The surface this binder covers on the regulatory protein RecX from Actinomycetes is mostly helical and rich in arginines, with small alanines, a tryptophan and a few acidic residues alongside. The binder is an antibody Fv, made of heavy and light variable domains.

Target sequence: MLDRLTEVGLVDDRAFAEAWVSSRQERRHLSRRALRDELMKKGVDRTIIDDVLEGVDSDDEYRAAYDLAERRARSMSELAPEVRWRRLAGALARRGFSAGLTTRVLAELDRGLPEDVPGDDW

Starting design: VH: DVQLVESGGGLVQPGGSRKLSCAASGFDFMFVDMHWVRQAPEKGLEWVAYISNGRKDQYYADTVKGRFTISRDNPKNTLFLQMTSLRSEDTAMYYCARDYWHFLIGYFALDVWGAGTTVTVSS VL: DIQLTQSPASLAVSLGQRVTISCRASESLDWDDVDYVQWYQQKPGQPPKLLIYASTNLYSGVPARFSGSGSGTDFSLNIHPVEEDDIAMYFCQQNYKSSRTFGGGTKLEIK

Folding the sequences together gives this model.
């Protein structure tokens, strides 16, 4: 009985929260923390917010961060790698991405971009 | 207390060599990027060199490129500047400086400076 | 290299007055709504000290009478009210590129 009342409430607010998260990640590249703040402003129950955001795949957050970093990096080919890295890290941090995710994204982005290969071993 | 102490300055003849040291204390040196900055007598500041905490990235001012080498010994908390082919224009107070990286802004600034060591290039 | 032009080269003011020091860059230093400009103070016989980073941010422990402003290519350091302890050289610096150039400096004296 208590579980059914919870399920009814979760279904309505849950569908709204899921649609909100999907729409915002695709267009705005928002972090999990930023999405939580927006849902709280909309009056969604904290336990529903936590459950929906736990369902946000870490791959989805990674993709959002990667897409942002890749898009910004296109205009930075003439910058020293250390300057580029610090700027991209700041851009991700200002949008709520964690330091750990940021580091992983930027390491992957550097490996995917053809640059000079110092000390070419093959 | 966060502290940087430079040493190894002195009088040297043109064309000579000198290695400066900077001893760091009061912070985790191995996680921090470092710089050398110089100031000729009664002149402004000139950035000289940068080295990353992992020693992978090193950058130099055009005025010293090819003559100066920045390096670090992380276990000993020590930064170095190897100077060769010294010229009278290299006469200056040499400062080591700590890189302050503000994660949210994505930039770096020089937040801690040593007292400096003087190099005089003169015959 | 990015050139930074400071003005004035020197000035003398009375205690309590407002000082504005200008720094003009040869190209824009703005990216992602951040301006890559710092201000340093160097008192006589001392090493430089960081005052302002990213154009407007006050470094920890720096008095609130110091402030920074400007964007793009034109930046300013403001001191109000000026105190005797403010006798120093002031330098702007850019780290928009790896070549971290400094401005020529501005000498502040008290009348």
């Amino acid at each position: 009985m208590l579980d059914r009342l919870t399920e009814v409430g979760l279904v309505d607010d849950r569908a709204f929260a899921e649609a909100w998260v999907s729409s915002r990640q695709e267009r705005r590249h928002l972090s999990r923390r930023a999405l939580r703040d927006e849902l709280m402003k909309k009056g969604v129950d904290r336990t529903i917010i936590d459950d929906v955001l736990e369902g946000v795949d870490s791959d989805d957050e990674y993709r959002a961060a990667y897409d942002l970093a890749e898009r910004r990096a296109r205009s930075m080919s003439e910058l020293a790698p250390e300057v580029r890295w610090r700027r991209l890290a700041g851009a991700l941090a200002r949008r709520g991405f964690s330091a750990g995710l940021t580091t992983r994204v930027l390491a992957e982005l550097d490996r995917g971009l053809p640059e000079d290969v110092p000390g070419d071993d093959w | 207390d966060v502290q940087l102490v430079e040493s190894g300055g002195g009088l040297v003849q043109p064309g000579g060599s000198r290695k400066l040291s900077c001893a760091a204390s009061g912070f985790d040196f191995m996680f921090v990027d470092m710089h050398w900055v110089r100031q000729a007598p009664e002149k402004g500041l000139e950035w000289v060199a940068y080295i990353s905490n992992g020693r992978k990235d090193q950058y130099y001012a055009d005025t010293v490129k090819g003559r100066f080498t920045i390096s670090r010994d992380n276990p000993k908390n020590t930064l170095f500047l190897q100077m060769t082919s010294l010229r009278s224009e290299d006469t200056a107070m040499y400062y080591c400086a700590r890189d302050y990286w503000h994660f949210l802004i994505g930039y770096f600034a020089l937040d801690v400076w040593g007292a400096g060591t003087t190099v005089t290039v003169s015959s | 290299d990015i050139q930074l032009t400071q003005s004035p080269a020197s000035l003398a003011v009375s205690l309590g007055q407002r000082v504005t020091i200008s720094c003009r860059a040869s190209e824009s230093l703005d990216w992602d709504d951040v301006d890559y400009v710092q201000w340093y103070q160097q008192k006589p016989g001392q090493p430089p000290k960081l005052l302002i980073y990213a154009s407007t941010n006050l470094y920890s422990g720096v008095p609130a009478r110091f402030s920074g402003s400007g964007s793009g290519t034109d930046f300013s350091l403001n001191i109000h009210p000026v105190e005797e302890d403010d006798i120093a050289m002031y330098f702007c610096q850019q780290n928009y590129k790896s070549s971290r150039t400094f401005g020529g400096g501005t000498k502040l004296e008290i009348k």

Every structure and every effect on binding here is a computed prediction, and none has been measured. Numbering runs sequentially along each chain. Binder residues are marked heavy or light, and all others belong to the target.

What is the predicted effect of heavy Asp99→Asn + light Asp32→Gly on binding? Strongly negative. In the starting design, heavy Asp99 forms a salt bridge with target Arg86, while light Asp32 pairs with Arg72, Arg94 and Arg95. The variant cannot be placed reliably on the target. Removing two negative charges that face arginines is a plausible cause, though their shares cannot be separated. The start remains the working design.

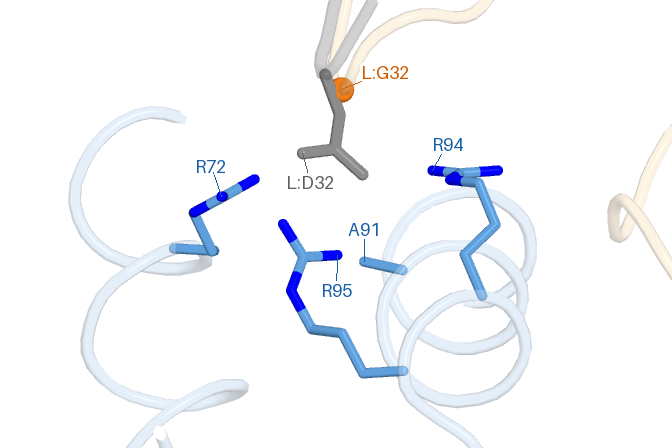
Light Asp32→Gly on the earlier pose, with the old side chain gray, the new residue orange, and target Arg72, Arg94 and Arg95 blue. The close-ups each come from a single predicted structure, whose polar contacts are dashed; the discussion ignores those that don't recur across predictions.

Up, down, or flat: modelled binding after light Asp32→Tyr + light Tyr96→Ile? Far down. Tyrosine cannot supply the charge that light Asp32 offers the arginine cluster, and isoleucine removes the ring that light Tyr96 lays against target Arg87. No dependable pose emerges, so the new contacts are unknown.

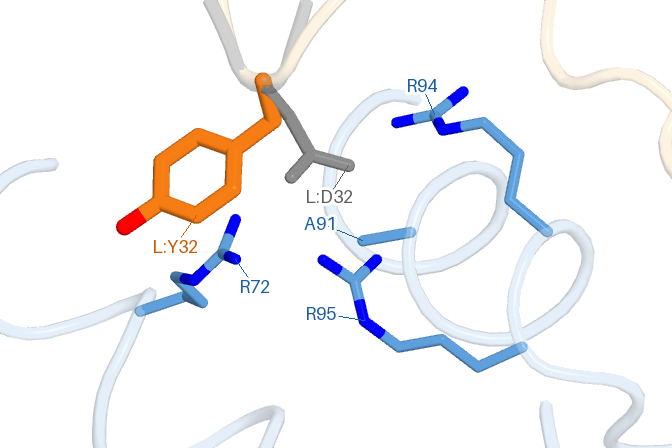
Light Asp32→Tyr on the earlier pose, with target Arg72, Arg94 and Arg95.

Is heavy Asp57→Glu + heavy Phe108→Ile likely to harm binding? No, it is predicted to help. Heavy Asp57, in CDR-H2, only grazes target Glu82. Glutamate, one carbon longer, rests against Pro81 and Glu82 and hydrogen-bonds to the latter's backbone. Heavy Ile108 keeps the phenylalanine's packing on Arg86. That arginine loses its salt bridges to heavy Asp33 and heavy Asp99 but gains a backbone hydrogen bond from light Asn95. The added reach may explain the gain, although neither mutation is tested alone. This variant becomes the working design.

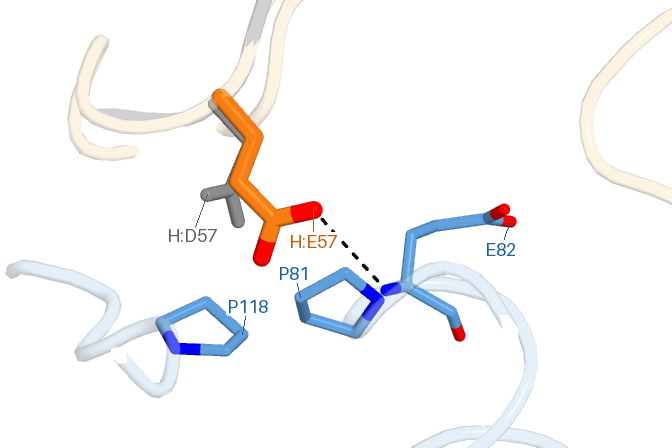
Heavy Asp57→Glu with target Pro81, Glu82 and Pro118.

Good or bad for predicted binding: heavy Tyr50→Trp + heavy Leu104→Tyr? Very bad. Heavy position 50 meets target Glu82 with either ring, and heavy position 104 merely trades a faint contact with Ala93 for one with Ala99. But the binder shifts, perhaps to accommodate the bulk, and heavy Glu57 and heavy Ile108 lose their packing on Glu82 and Arg86, respectively.

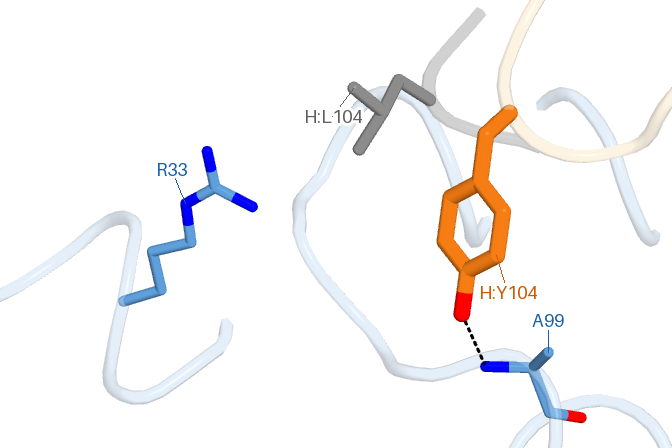
Heavy Leu104→Tyr with target Arg33 and Ala99.

Does heavy Leu104→Phe + heavy Gly106→Ile make this a weaker binder? Yes, it is predicted to be weaker. Both CDR-H3 positions go from glancing contact to real packing, heavy Phe104 on target Ser98 and Ala99, and heavy Ile106 on Gly90. Yet the pose moves, separating heavy Ile108 from Arg86 and light Tyr36 from Arg87. The local gains seem to cost more elsewhere.

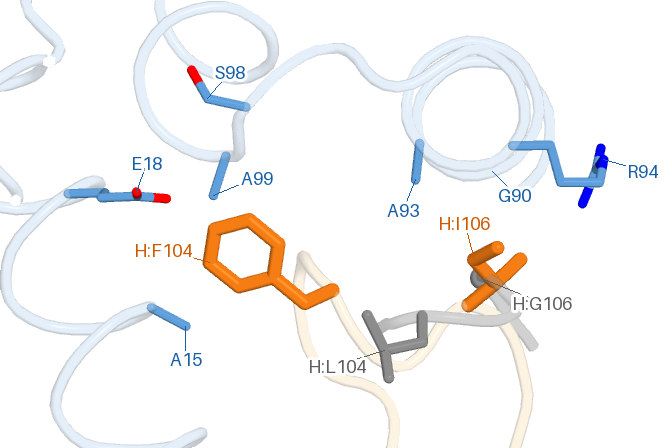
Heavy Leu104→Phe + heavy Gly106→Ile with target Gly90, Ser98 and Ala99, the old binder overlaid on the new pose.

In what direction, if any, would light Tyr36→Gln + light Lys97→Ser move binding? Sharply downward, by prediction. Light position 97 keeps its backbone hydrogen bond to target Arg86, which needs no particular side chain. Light Gln36 only brushes Arg86, whereas the tyrosine lies against Arg87, and the pose shifts. Aromatic rings suit arginine's flat charged group, so the lost ring may matter.

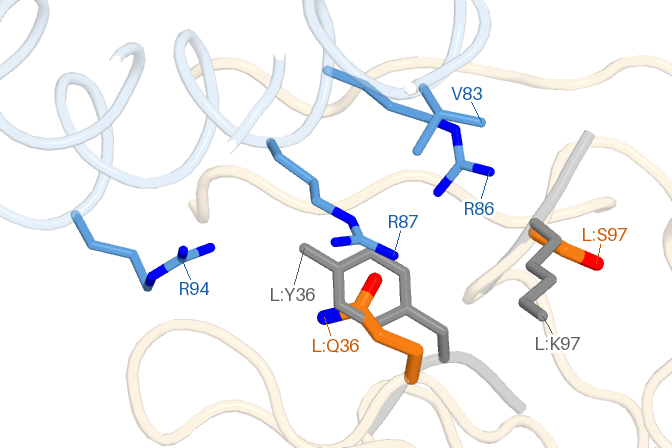
Light Tyr36→Gln + light Lys97→Ser with target Arg86 and Arg87.

What effect is expected from heavy Glu57→Ile + heavy Gly106→Ser? A large negative one. Isoleucine gives up the glutamate's packing on target Pro81 and Glu82, and its side chain cannot hydrogen-bond. Heavy Ser106, like the glycine, only skims Gly90 and Arg94, apparently offering nothing in return.

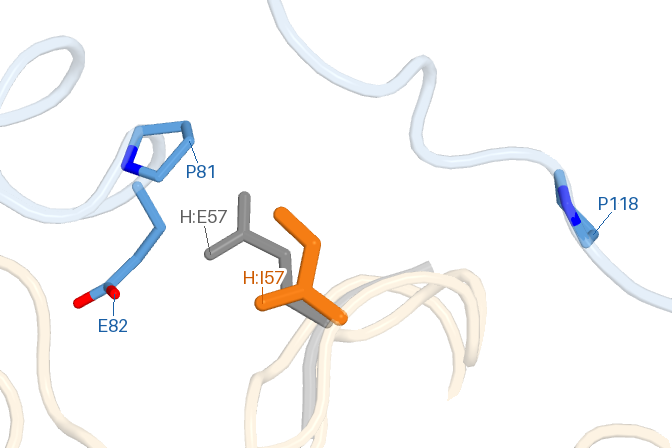
Heavy Glu57→Ile with target Pro81 and Glu82.

Does computed binding go up, go down or stay flat after light Tyr36→Gly + light Tyr96→Trp? Down, by a lot. Both tyrosines pack against target Arg87, and here one ring vanishes while the other grows. That may spoil the fit around the arginine, but there is no trustworthy pose to confirm it.

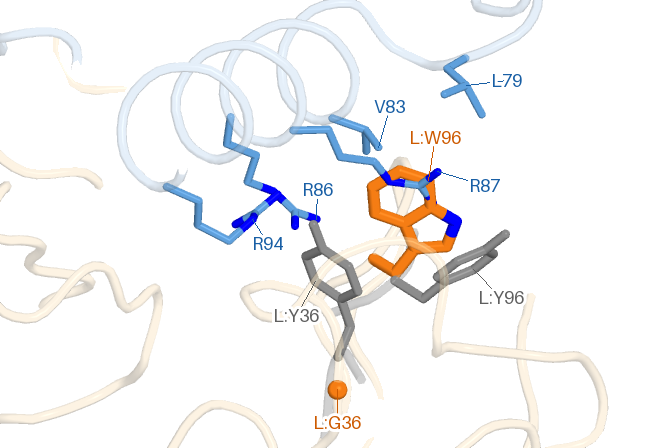
Light Tyr36→Gly + light Tyr96→Trp on the earlier pose, with target Val83, Arg86 and Arg87.

Is heavy Ile108→Met + light Tyr36→Met likely to be harmful? Yes, the predicted harm is severe. The original residues sit against target Arg86 and Arg87, respectively. Flexible methionines may support those arginines less well than a branched side chain and a ring do, though the variant's placement is too uncertain to tell.

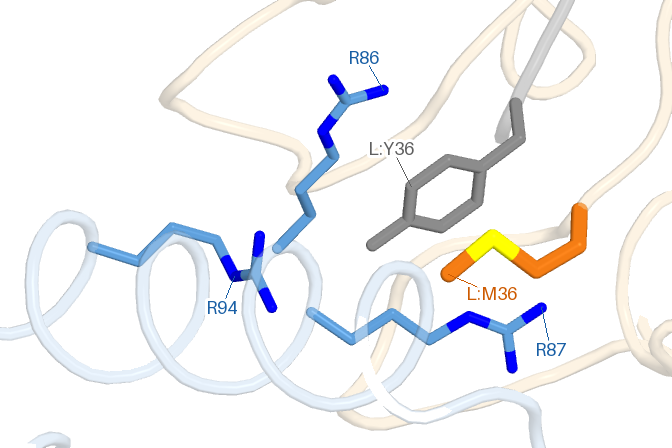
Light Tyr36→Met with target Arg86, Arg87 and Arg94.

Is heavy Glu57→Phe + light Trp31→Gln good or bad for binding? Very bad, in the prediction. Light Trp31 spreads across target Arg72, Met76, Arg87 and Ala91, a broad patch that glutamine is probably too small and polar to cover. Phenylalanine also lacks the hydrogen-bonding group of heavy Glu57. Again, no reliable pose results.

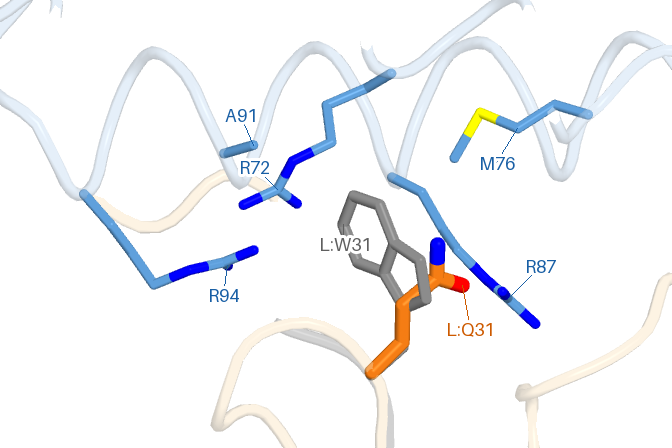
Light Trp31→Gln on the earlier pose, with target Arg72, Met76, Arg87 and Ala91.

Does heavy Asn53→Trp + heavy Leu104→Trp weaken modelled binding? Yes, greatly. The old residues hardly reach target Asp121 and Ala93, while the tryptophans settle against Asp116 and Ala99. Meanwhile heavy Phe31 loses its packing on Trp122, and light Asn95 its hydrogen bond to Arg86. Both original salt bridges to Arg86 return without rescuing the variant, and the contacts do not fully explain so large a drop.

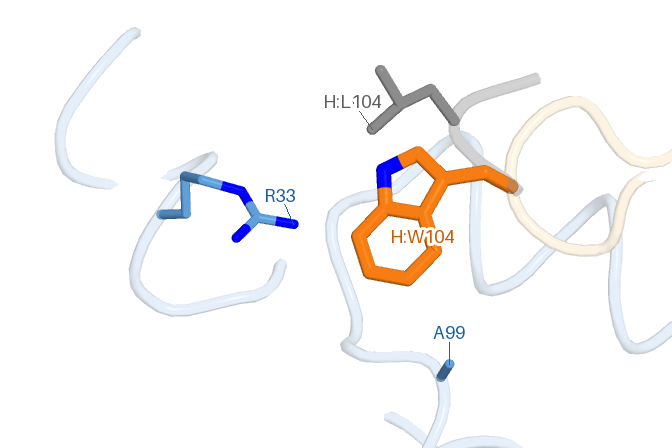
Heavy Leu104→Trp with target Arg33 and Ala99.

Which way, if any, does heavy Ser52→Thr + heavy Tyr59→Leu move predicted binding? It stays roughly put. In a different pose, heavy Thr52 packs against and hydrogen-bonds to target Glu82, where serine has no consistent contact. Heavy Leu59 gives up the tyrosine's contact with Ala80. Gain and loss may cancel, and the working design is unchanged.

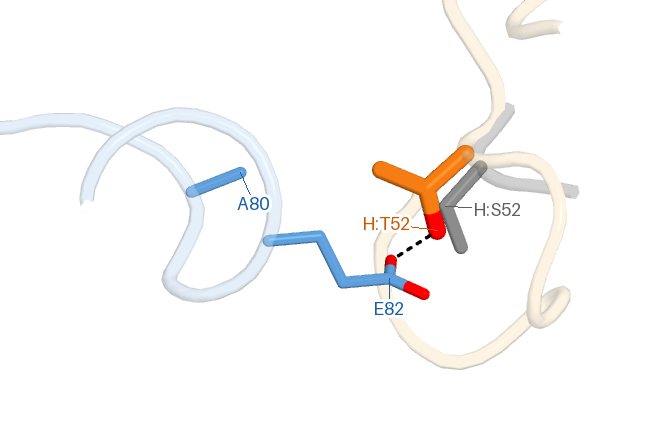
Heavy Ser52→Thr with target Ala80 and Glu82, the old binder overlaid on the new pose.

What is the predicted effect of heavy Trp101→Phe + heavy Phe103→Pro? Positive. Heavy Phe101 keeps the tryptophan's contacts with target Trp85 and Ala89 and adds Arg86 and Gly90. Heavy Pro103 gives up packing on Ala99 and only grazes it and Ala93, while heavy Gly106 gains a backbone hydrogen bond to Arg94. Smaller residues may let CDR-H3 sit closer to the helix. Both mutations join the working design.

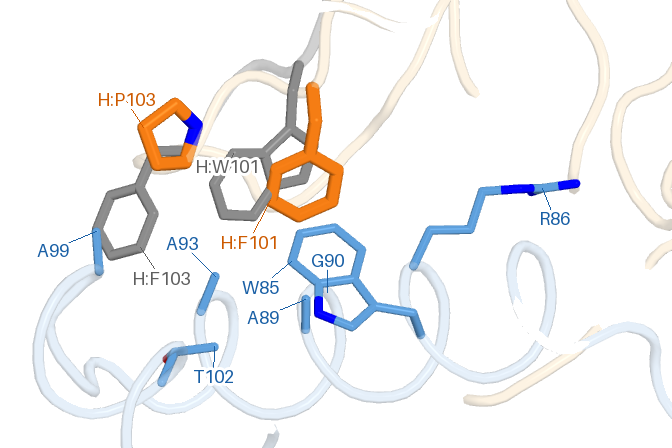
Heavy Trp101→Phe + heavy Phe103→Pro with target Trp85, Arg86, Ala89, Gly90 and Ala99.

Up, down, or flat: expected binding after heavy Gly54→Glu + light Arg100→Lys? Steeply down. Light Arg100 forms a salt bridge with target Glu82, but the shorter lysine finds no steady partner. Heavy Gly54 lightly touches Asp121, whereas glutamate brings a like charge near Glu82. Both changes plausibly work against that acidic residue, and the pose shifts at the expense of CDR-H3 contacts.

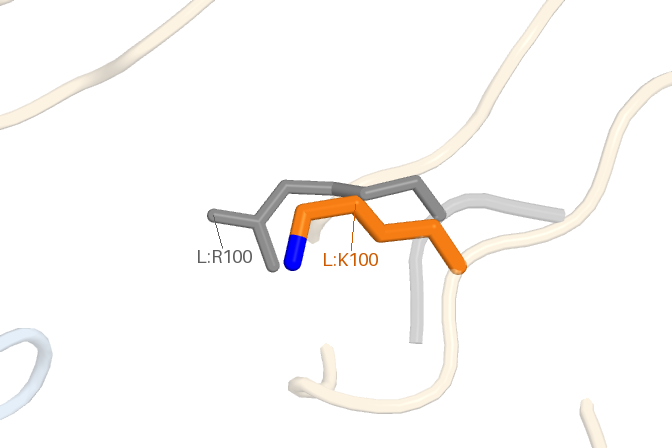
Light Arg100→Lys, the old binder overlaid on the new pose, with no target residue near enough to draw.

Is heavy Gly54→Asp + light Tyr96→Phe likely to hurt binding? No, it is predicted to be about neutral. Light Phe96 preserves both the packing and the backbone hydrogen bond to target Arg87, suggesting that the tyrosine's hydroxyl is dispensable. Heavy Asp54 loses the glycine's faint touch on Asp121 and makes no lasting contact. Neither mutation is kept.

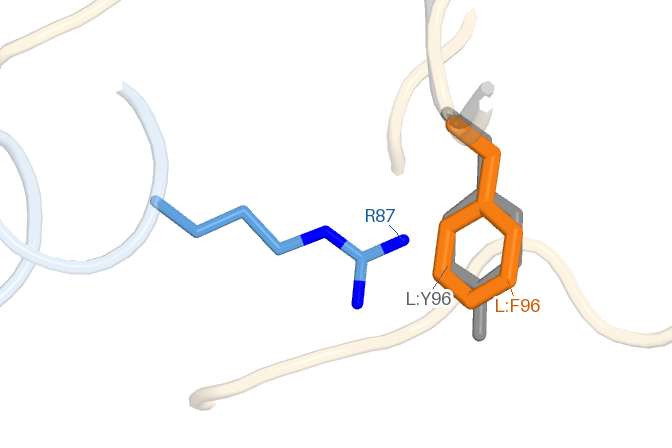
Light Tyr96→Phe with target Arg87.

The best design overall carries heavy Asp57→Glu + heavy Trp101→Phe + heavy Phe103→Pro + heavy Phe108→Ile. It is predicted to bind far better than the start, with moderate confidence in the modelled interface.

Final design: VH: DVQLVESGGGLVQPGGSRKLSCAASGFDFMFVDMHWVRQAPEKGLEWVAYISNGRKEQYYADTVKGRFTISRDNPKNTLFLQMTSLRSEDTAMYYCARDYFHPLIGYIALDVWGAGTTVTVSS VL: DIQLTQSPASLAVSLGQRVTISCRASESLDWDDVDYVQWYQQKPGQPPKLLIYASTNLYSGVPARFSGSGSGTDFSLNIHPVEEDDIAMYFCQQNYKSSRTFGGGTKLEIK

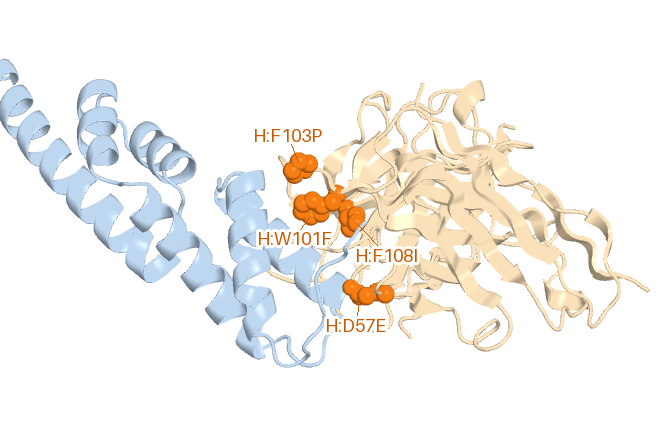
The final complex, with the target pale blue, the binder pale orange, and side chains that differ from the start as orange spheres.

So what does this target want from a binder? Because the mutations come in pairs, preferences at single positions are inferences. On the light chain, the predictions favor an acid at position 32 facing target Arg72, Arg94 and Arg95, and aromatic rings around Arg87: light Trp31, light Tyr36, and tyrosine or phenylalanine at light 96. Around target Glu82, they favor glutamate at heavy 57 to reach the backbone and arginine at light 100 to pair with the charge. Along the helix from Trp85 to Arg94, they favor a compact CDR-H3 with heavy Phe101, heavy Pro103, heavy Gly106 and heavy Ile108.

The predictions disfavor large aromatics at heavy 104, a side chain at heavy 106, and stripping charge or rings from the light chain's contacts. Nor do they reward salt bridges to Arg86 for their own sake, since several poorer variants have them and the best design does without.